The target was a bacterial glutaredoxin.

Target sequence: MQRDLEKVLQSIDEDVKKHPVILYMKGTKLMPVCGFSSQVIAVLNSLGIDFETRNILDDEDLRAAIKVYSDWPTLPQLYVNAEFVGGCDIVIELFESGELEQIISKQSV

Starting binder sequence: HPRLRRLQRELRPPPSYLRRWGRVERALERVYEALGGRVSRRAYLSVVDDVRQILQLAYSARARAAAQ

Backbone model:
Amino acid sequence: MQRDLEKVLQSIDEDVKKHPVILYMKGTKLMPVCGFSSQVIAVLNSLGIDFETRNILDDEDLRAAIKVYSDWPTLPQLYVNAEFVGGCDIVIELFESGELEQIISKQSV
Amino acid sequence: HPRLRRLQRELRPPPSYLRRWGRVERALERVYEALGGRVSRRAYLSVVDDVRQILQLAYSARARAAAQ
Repeated sequence: MQRDLEKVLQSIDEDVKKHPVILYMKGTKLMPVCGFSSQVIAVLNSLGIDFETRNILDDEDLRAAIKVYSDWPTLPQLYVNAEFVGGCDIVIELFESGELEQIISKQSV
Repeated sequence: HPRLRRLQRELRPPPSYLRRWGRVERALERVYEALGGRVSRRAYLSVVDDVRQILQLAYSARARAAAQ
């Protein structure tokens, strides 16, 4: 079923609000398919963060909608406490500066 | 978070990226169609996303500023 874009956007909004840390990615947490997705997973694992994932390769409607939802054209996409944080390069830079951990800790209550 | 907002601004692809991506995407689609099912749609879309990410890195405002 090709789902209505508005319904998929609403589902994304519900997911990012439900899960304190959620990563939209290519592959699964245990088997990321691309290097960009695997780098973000490695960062989150190194911080010991529980996080939810969605594999956009299994859902073309989600793949298209998530780019509209964030107005960001690429994967992966990390969300913390319902706010879009960034893709691979932003996440890595925030991790290296120590700011990613602060964002997750401060808002993960 | 001021640094997060700055990074999002600096690393957002510029409008010229969208035009370049459109041409690359059409070329990738033509290759996929010519392969006649030898590559799964799932594998094809993973490649499309990776190419798009590479192009975004090349065209970001930060990459352009560093090149000038």

All structures and changes in binding described here were predicted by computation, and none was measured.

The first design made the replacement L11W in helix 1 of the binder. The starting binder had no reliable placement on the target, so L11 had no assignable partners. The replacement was computed to be neutral. The placement remained uncertain, and the starting binder stayed as the parent sequence, the one on which the next design was built.

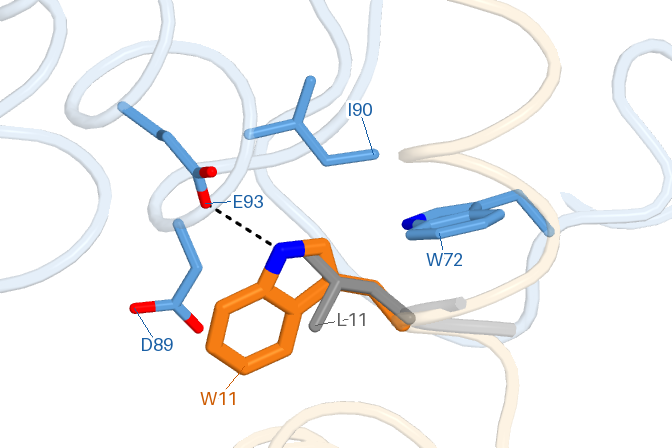
Binder L11W near target W72, D89, I90 and E93, with the old side chain gray, the new one orange and target residues blue. Throughout, dashed lines are the polar contacts of just the one model drawn; the description keeps to bonds found in a majority of the models.

Next, H1P altered the binder's N-terminal residue, whose contacts were also unknown. Predicted binding hardly changed, and no definite complex emerged.

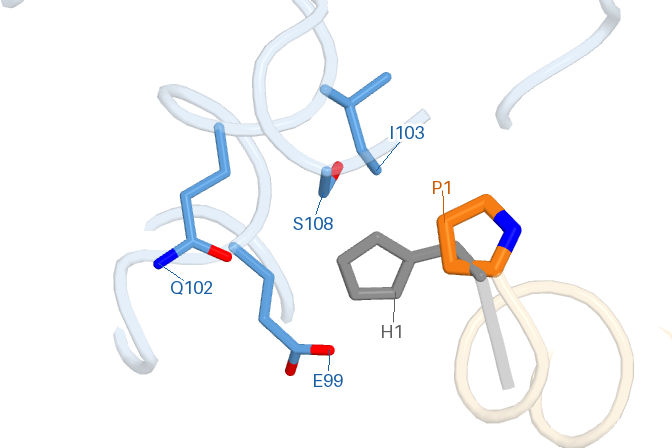
Binder H1P with target E99, Q102 and I103.

S46A removed a hydroxyl from helix 3, again at a position without known partners. It was computed to be neither favorable nor unfavorable, and the binder's position stayed unresolved.

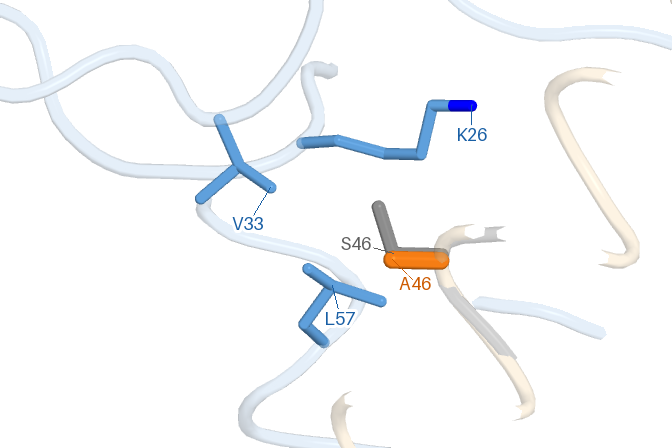
Binder S46A beside target K26, V33 and L57.

In helix 1, R3K exchanged an arginine of uncertain contacts for another basic residue. The computed effect was negligible, with no trustworthy structure to explain it.

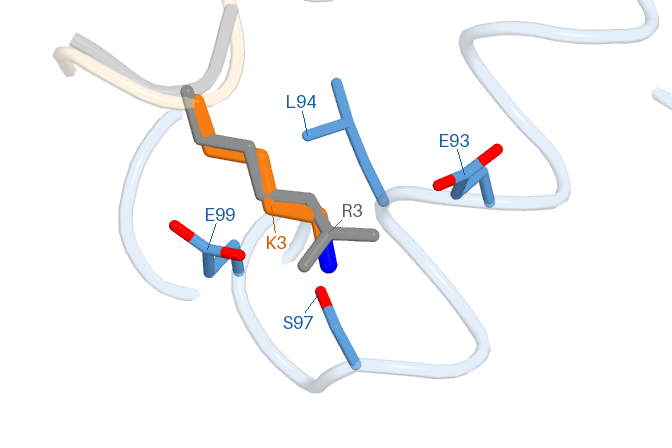
Binder R3K near target E93, S97 and E99.

L45N put a small amide in place of a helix 3 leucine whose surroundings were undefined. This was computed to be favorable. The binder now had a credible placement, in which N45 hydrogen-bonded to target E60 and R63 and rested against R63. A side chain with a polar group probably suited this charged patch better than pure hydrocarbon. The design became the parent sequence.

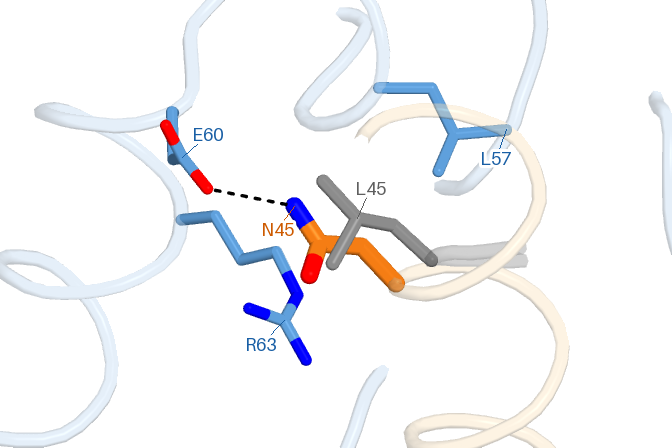
Binder L45N with target L57, E60 and R63.

R52L replaced a helix 3 arginine that lay close to the like charge of target K67. The computed change was favorable, and L52 was carried forward. The leucine only grazed target K67, P73 and T74, so relief of repulsion was a likelier cause than new packing. Elsewhere, binder R12 gained a hydrogen bond to the backbone of target S70.

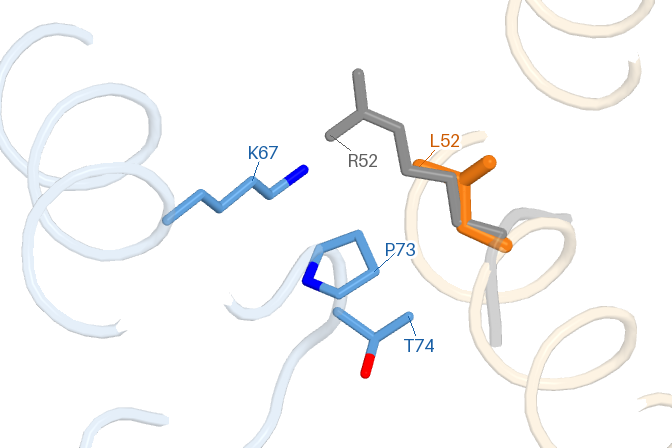
Binder R52L beside target K67, P73 and T74.

The next design combined D50H and Q56E in helix 3. D50 had formed a salt bridge with target K26, while Q56 had lain against target W72 and T74. Together they were computed to be strongly unfavorable. H50 made only glancing contact with target K26 and C34, although E56 hydrogen-bonded to W72 and T74. Also lost were the packing of binder R41 and L57 against target E60 and D89, respectively, and the hydrogen bond from binder Q53 to T74. The missing salt bridge and the new charge at position 56 were both plausible causes, but their effects could not be separated.

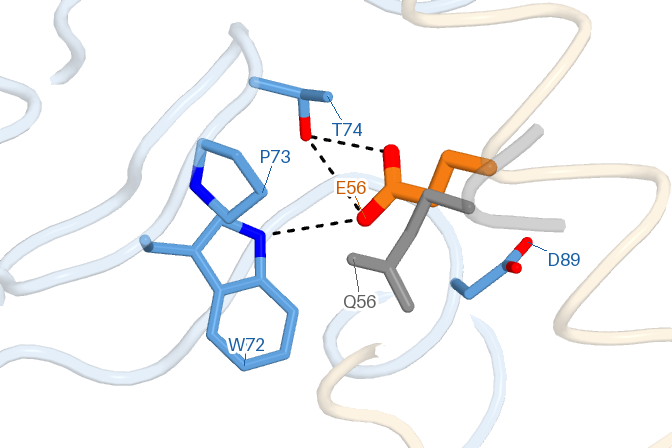
Binder Q56E among target W72, P73, T74 and D89.

I54Y enlarged a helix 3 residue that just brushed target F36. The replacement was computed to be neutral and was not kept. Tyrosine made fuller contact with F36, but that apparently added little.

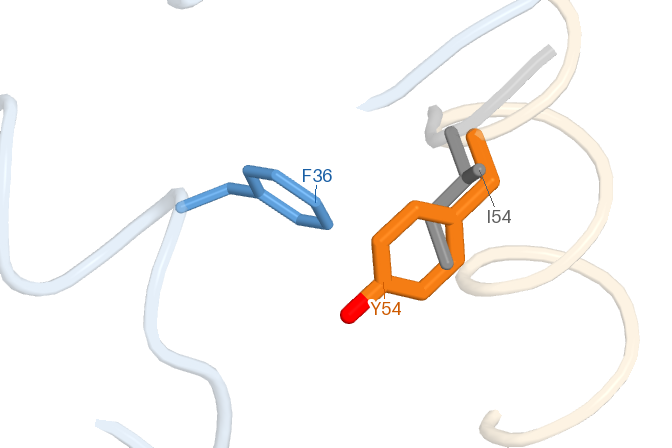
Binder I54Y next to target F36.

Its neighbor Q53, which leaned on target F36 and hydrogen-bonded to target T74, was changed by Q53E. Predicted binding stayed level with the parent sequence. Glutamate preserved both interactions, probably because it has the same reach as glutamine, although binder R41 no longer packed against target E60.

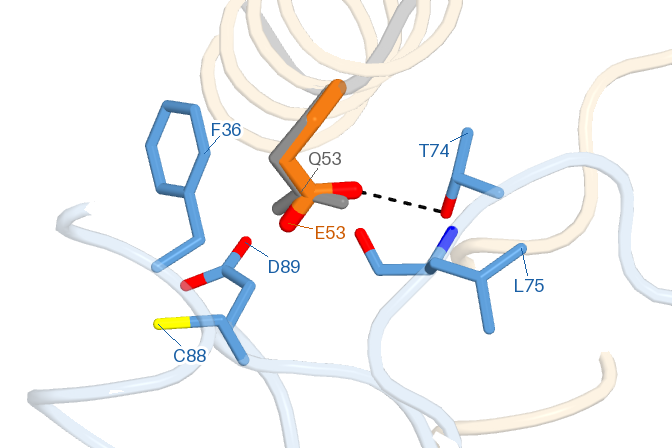
Binder Q53E with target F36, T74 and L75.

Q53D placed aspartate at the same site, where glutamine met F36 and T74. This replacement was computed to be unfavorable. D53 still touched F36 and formed a salt bridge with target K26, but the bond to T74 disappeared, as did a backbone hydrogen bond between binder S46 and K26. Since glutamate had been tolerated, the shorter side chain was a likelier problem than the charge.

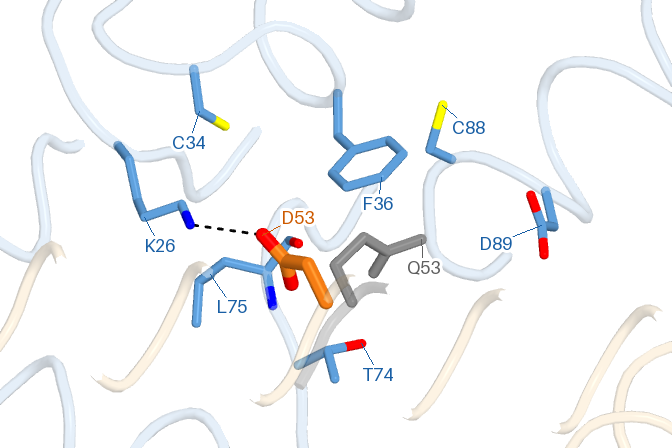
Binder Q53D near target K26, F36 and T74.

Back in helix 1, Q8E replaced a glutamine that hydrogen-bonded to the backbone of target F84 and V85. The computed outcome was unfavorable. E8 lost those bonds and only skimmed target W72, F84 and I90. The amide had probably donated hydrogen bonds to backbone carbonyls, which a carboxylate cannot do.

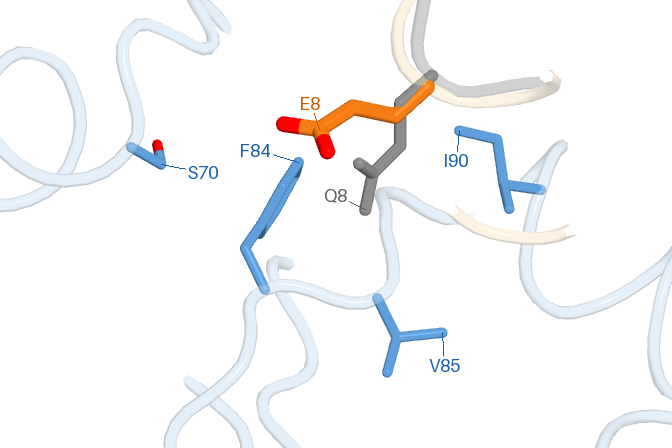
Binder Q8E beside target F84, V85 and I90.

R3T shortened the helix 1 arginine that packed against target E99 and formed a salt bridge with it. No appreciable change in binding was computed, and R3 stayed. Threonine kept the packing and hydrogen-bonded to E99, which may have compensated for the lost ion pair.

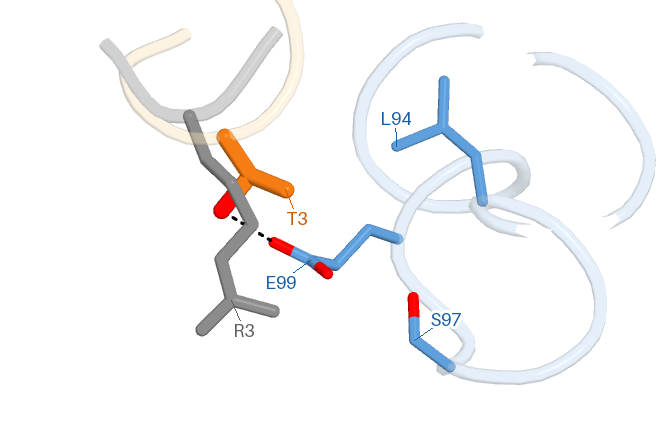
Binder R3T with target L94, S97 and E99.

Another design paired L11W in helix 1 with N45Y in helix 3. In the parent sequence, L11 rested on target I90, while N45 hydrogen-bonded to target E60 and lay against R63. The pair was computed to be strongly favorable, and both replacements entered the parent sequence. W11 spread across target D89, I90 and E93, and Y45 packed along E60 and R63. Target D89 also gained a hydrogen bond from binder Q56 and contact with binder S60.

Both aromatic side chains probably covered more surface while offering a polar group compatible with charged neighbors. Neither could be credited alone, because L11W had been tried singly only in a binder with no settled placement, and N45Y never had.

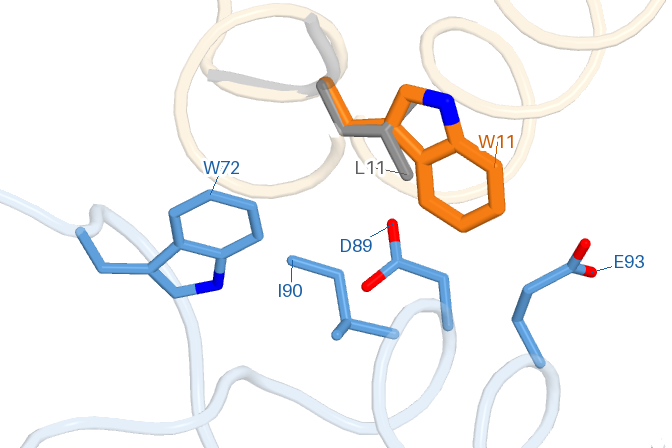
Binder L11W among target W72, D89, I90 and E93.

On this new parent sequence, Q53E and I54Y were made together. Both original residues contacted target F36, and Q53 also hydrogen-bonded to target T74. The combination was computed to be neutral and was set aside. All of those interactions persisted, consistent with the earlier single replacements having had little effect.

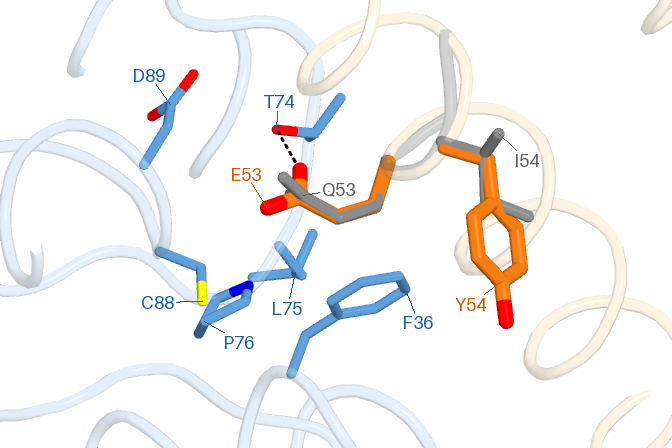
Binder Q53E and I54Y near target F36, T74 and P76.

Q56R replaced the helix 3 glutamine that sat against target W72 and T74 and hydrogen-bonded to D89. It was computed to be highly unfavorable. Arginine kept the packing and formed a salt bridge with D89, so its own contacts did not explain the result. Binder R12 lost its hydrogen bond to the backbone of target S70, suggesting that the longer, positive side chain may have disturbed its surroundings.

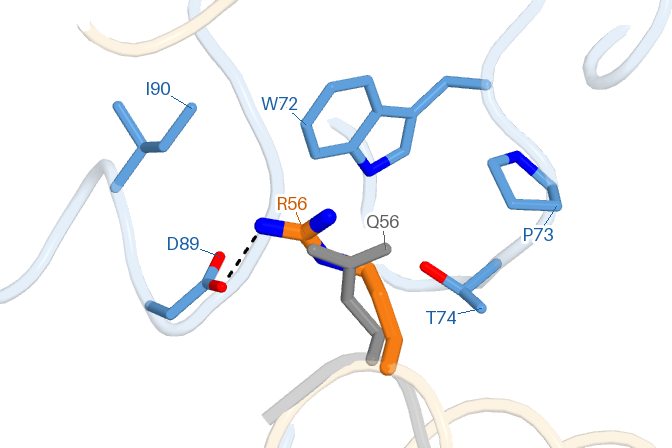
Binder Q56R with target W72, T74 and D89.

Q53E was then made alone in the parent sequence carrying W11 and Y45, where Q53 still contacted target F36 and hydrogen-bonded to T74. Computed binding was essentially unchanged, and glutamine was retained. E53 reproduced both interactions, again suggesting that length mattered more than charge here.

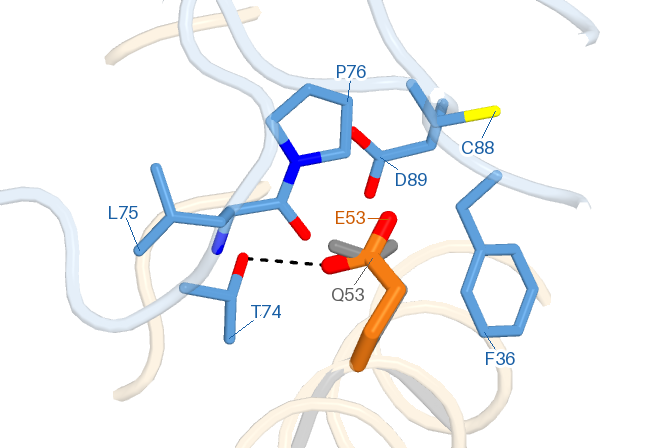
Binder Q53E beside target F36, T74 and D89.

The best design overall carried L11W, L45Y (by way of N45) and R52L. Together these were computed to be strongly favorable relative to the start, and the interface was predicted with confidence.

Final binder sequence: HPRLRRLQREWRPPPSYLRRWGRVERALERVYEALGGRVSRRAYYSVVDDVLQILQLAYSARARAAAQ

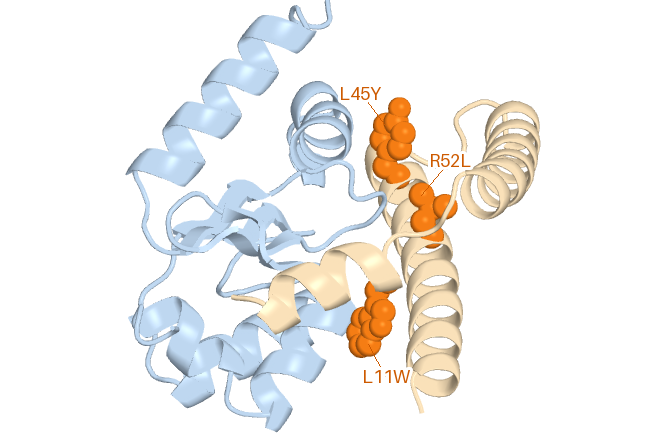
The whole final complex, with the target pale blue, the binder pale orange and side chains that differ from the start as orange spheres.

The predictions favored a binder that engaged this glutaredoxin mainly through helices 1 and 3. In helix 1, they favored an amide at position 8 for the backbone of target F84 and V85. Binder L4 and L7 supplied hydrophobic contact with target V85, I90, L94 and I103, and the loop residue R12 reached target S70 and D71, although these positions were never varied. Large aromatics at binder positions 11 and 45 were favored as a pair, one over target I90 and the other along E60 and R63.

In helix 3, the preferred pattern was an uncharged residue at position 52 near target K67, a side chain of glutamine's length at 53 to reach T74, and glutamine at 56 beside W72, T74 and D89. Binder D49 and D50 paired with the target's basic R63, K67 and K26. Binder positions 3 and 54 tolerated the replacements tried. The predictions argued against a carboxylate at position 8, arginine at 52 or 56, aspartate at 53, and the combination of D50H with Q56E, and a new salt bridge was no guarantee of better predicted binding.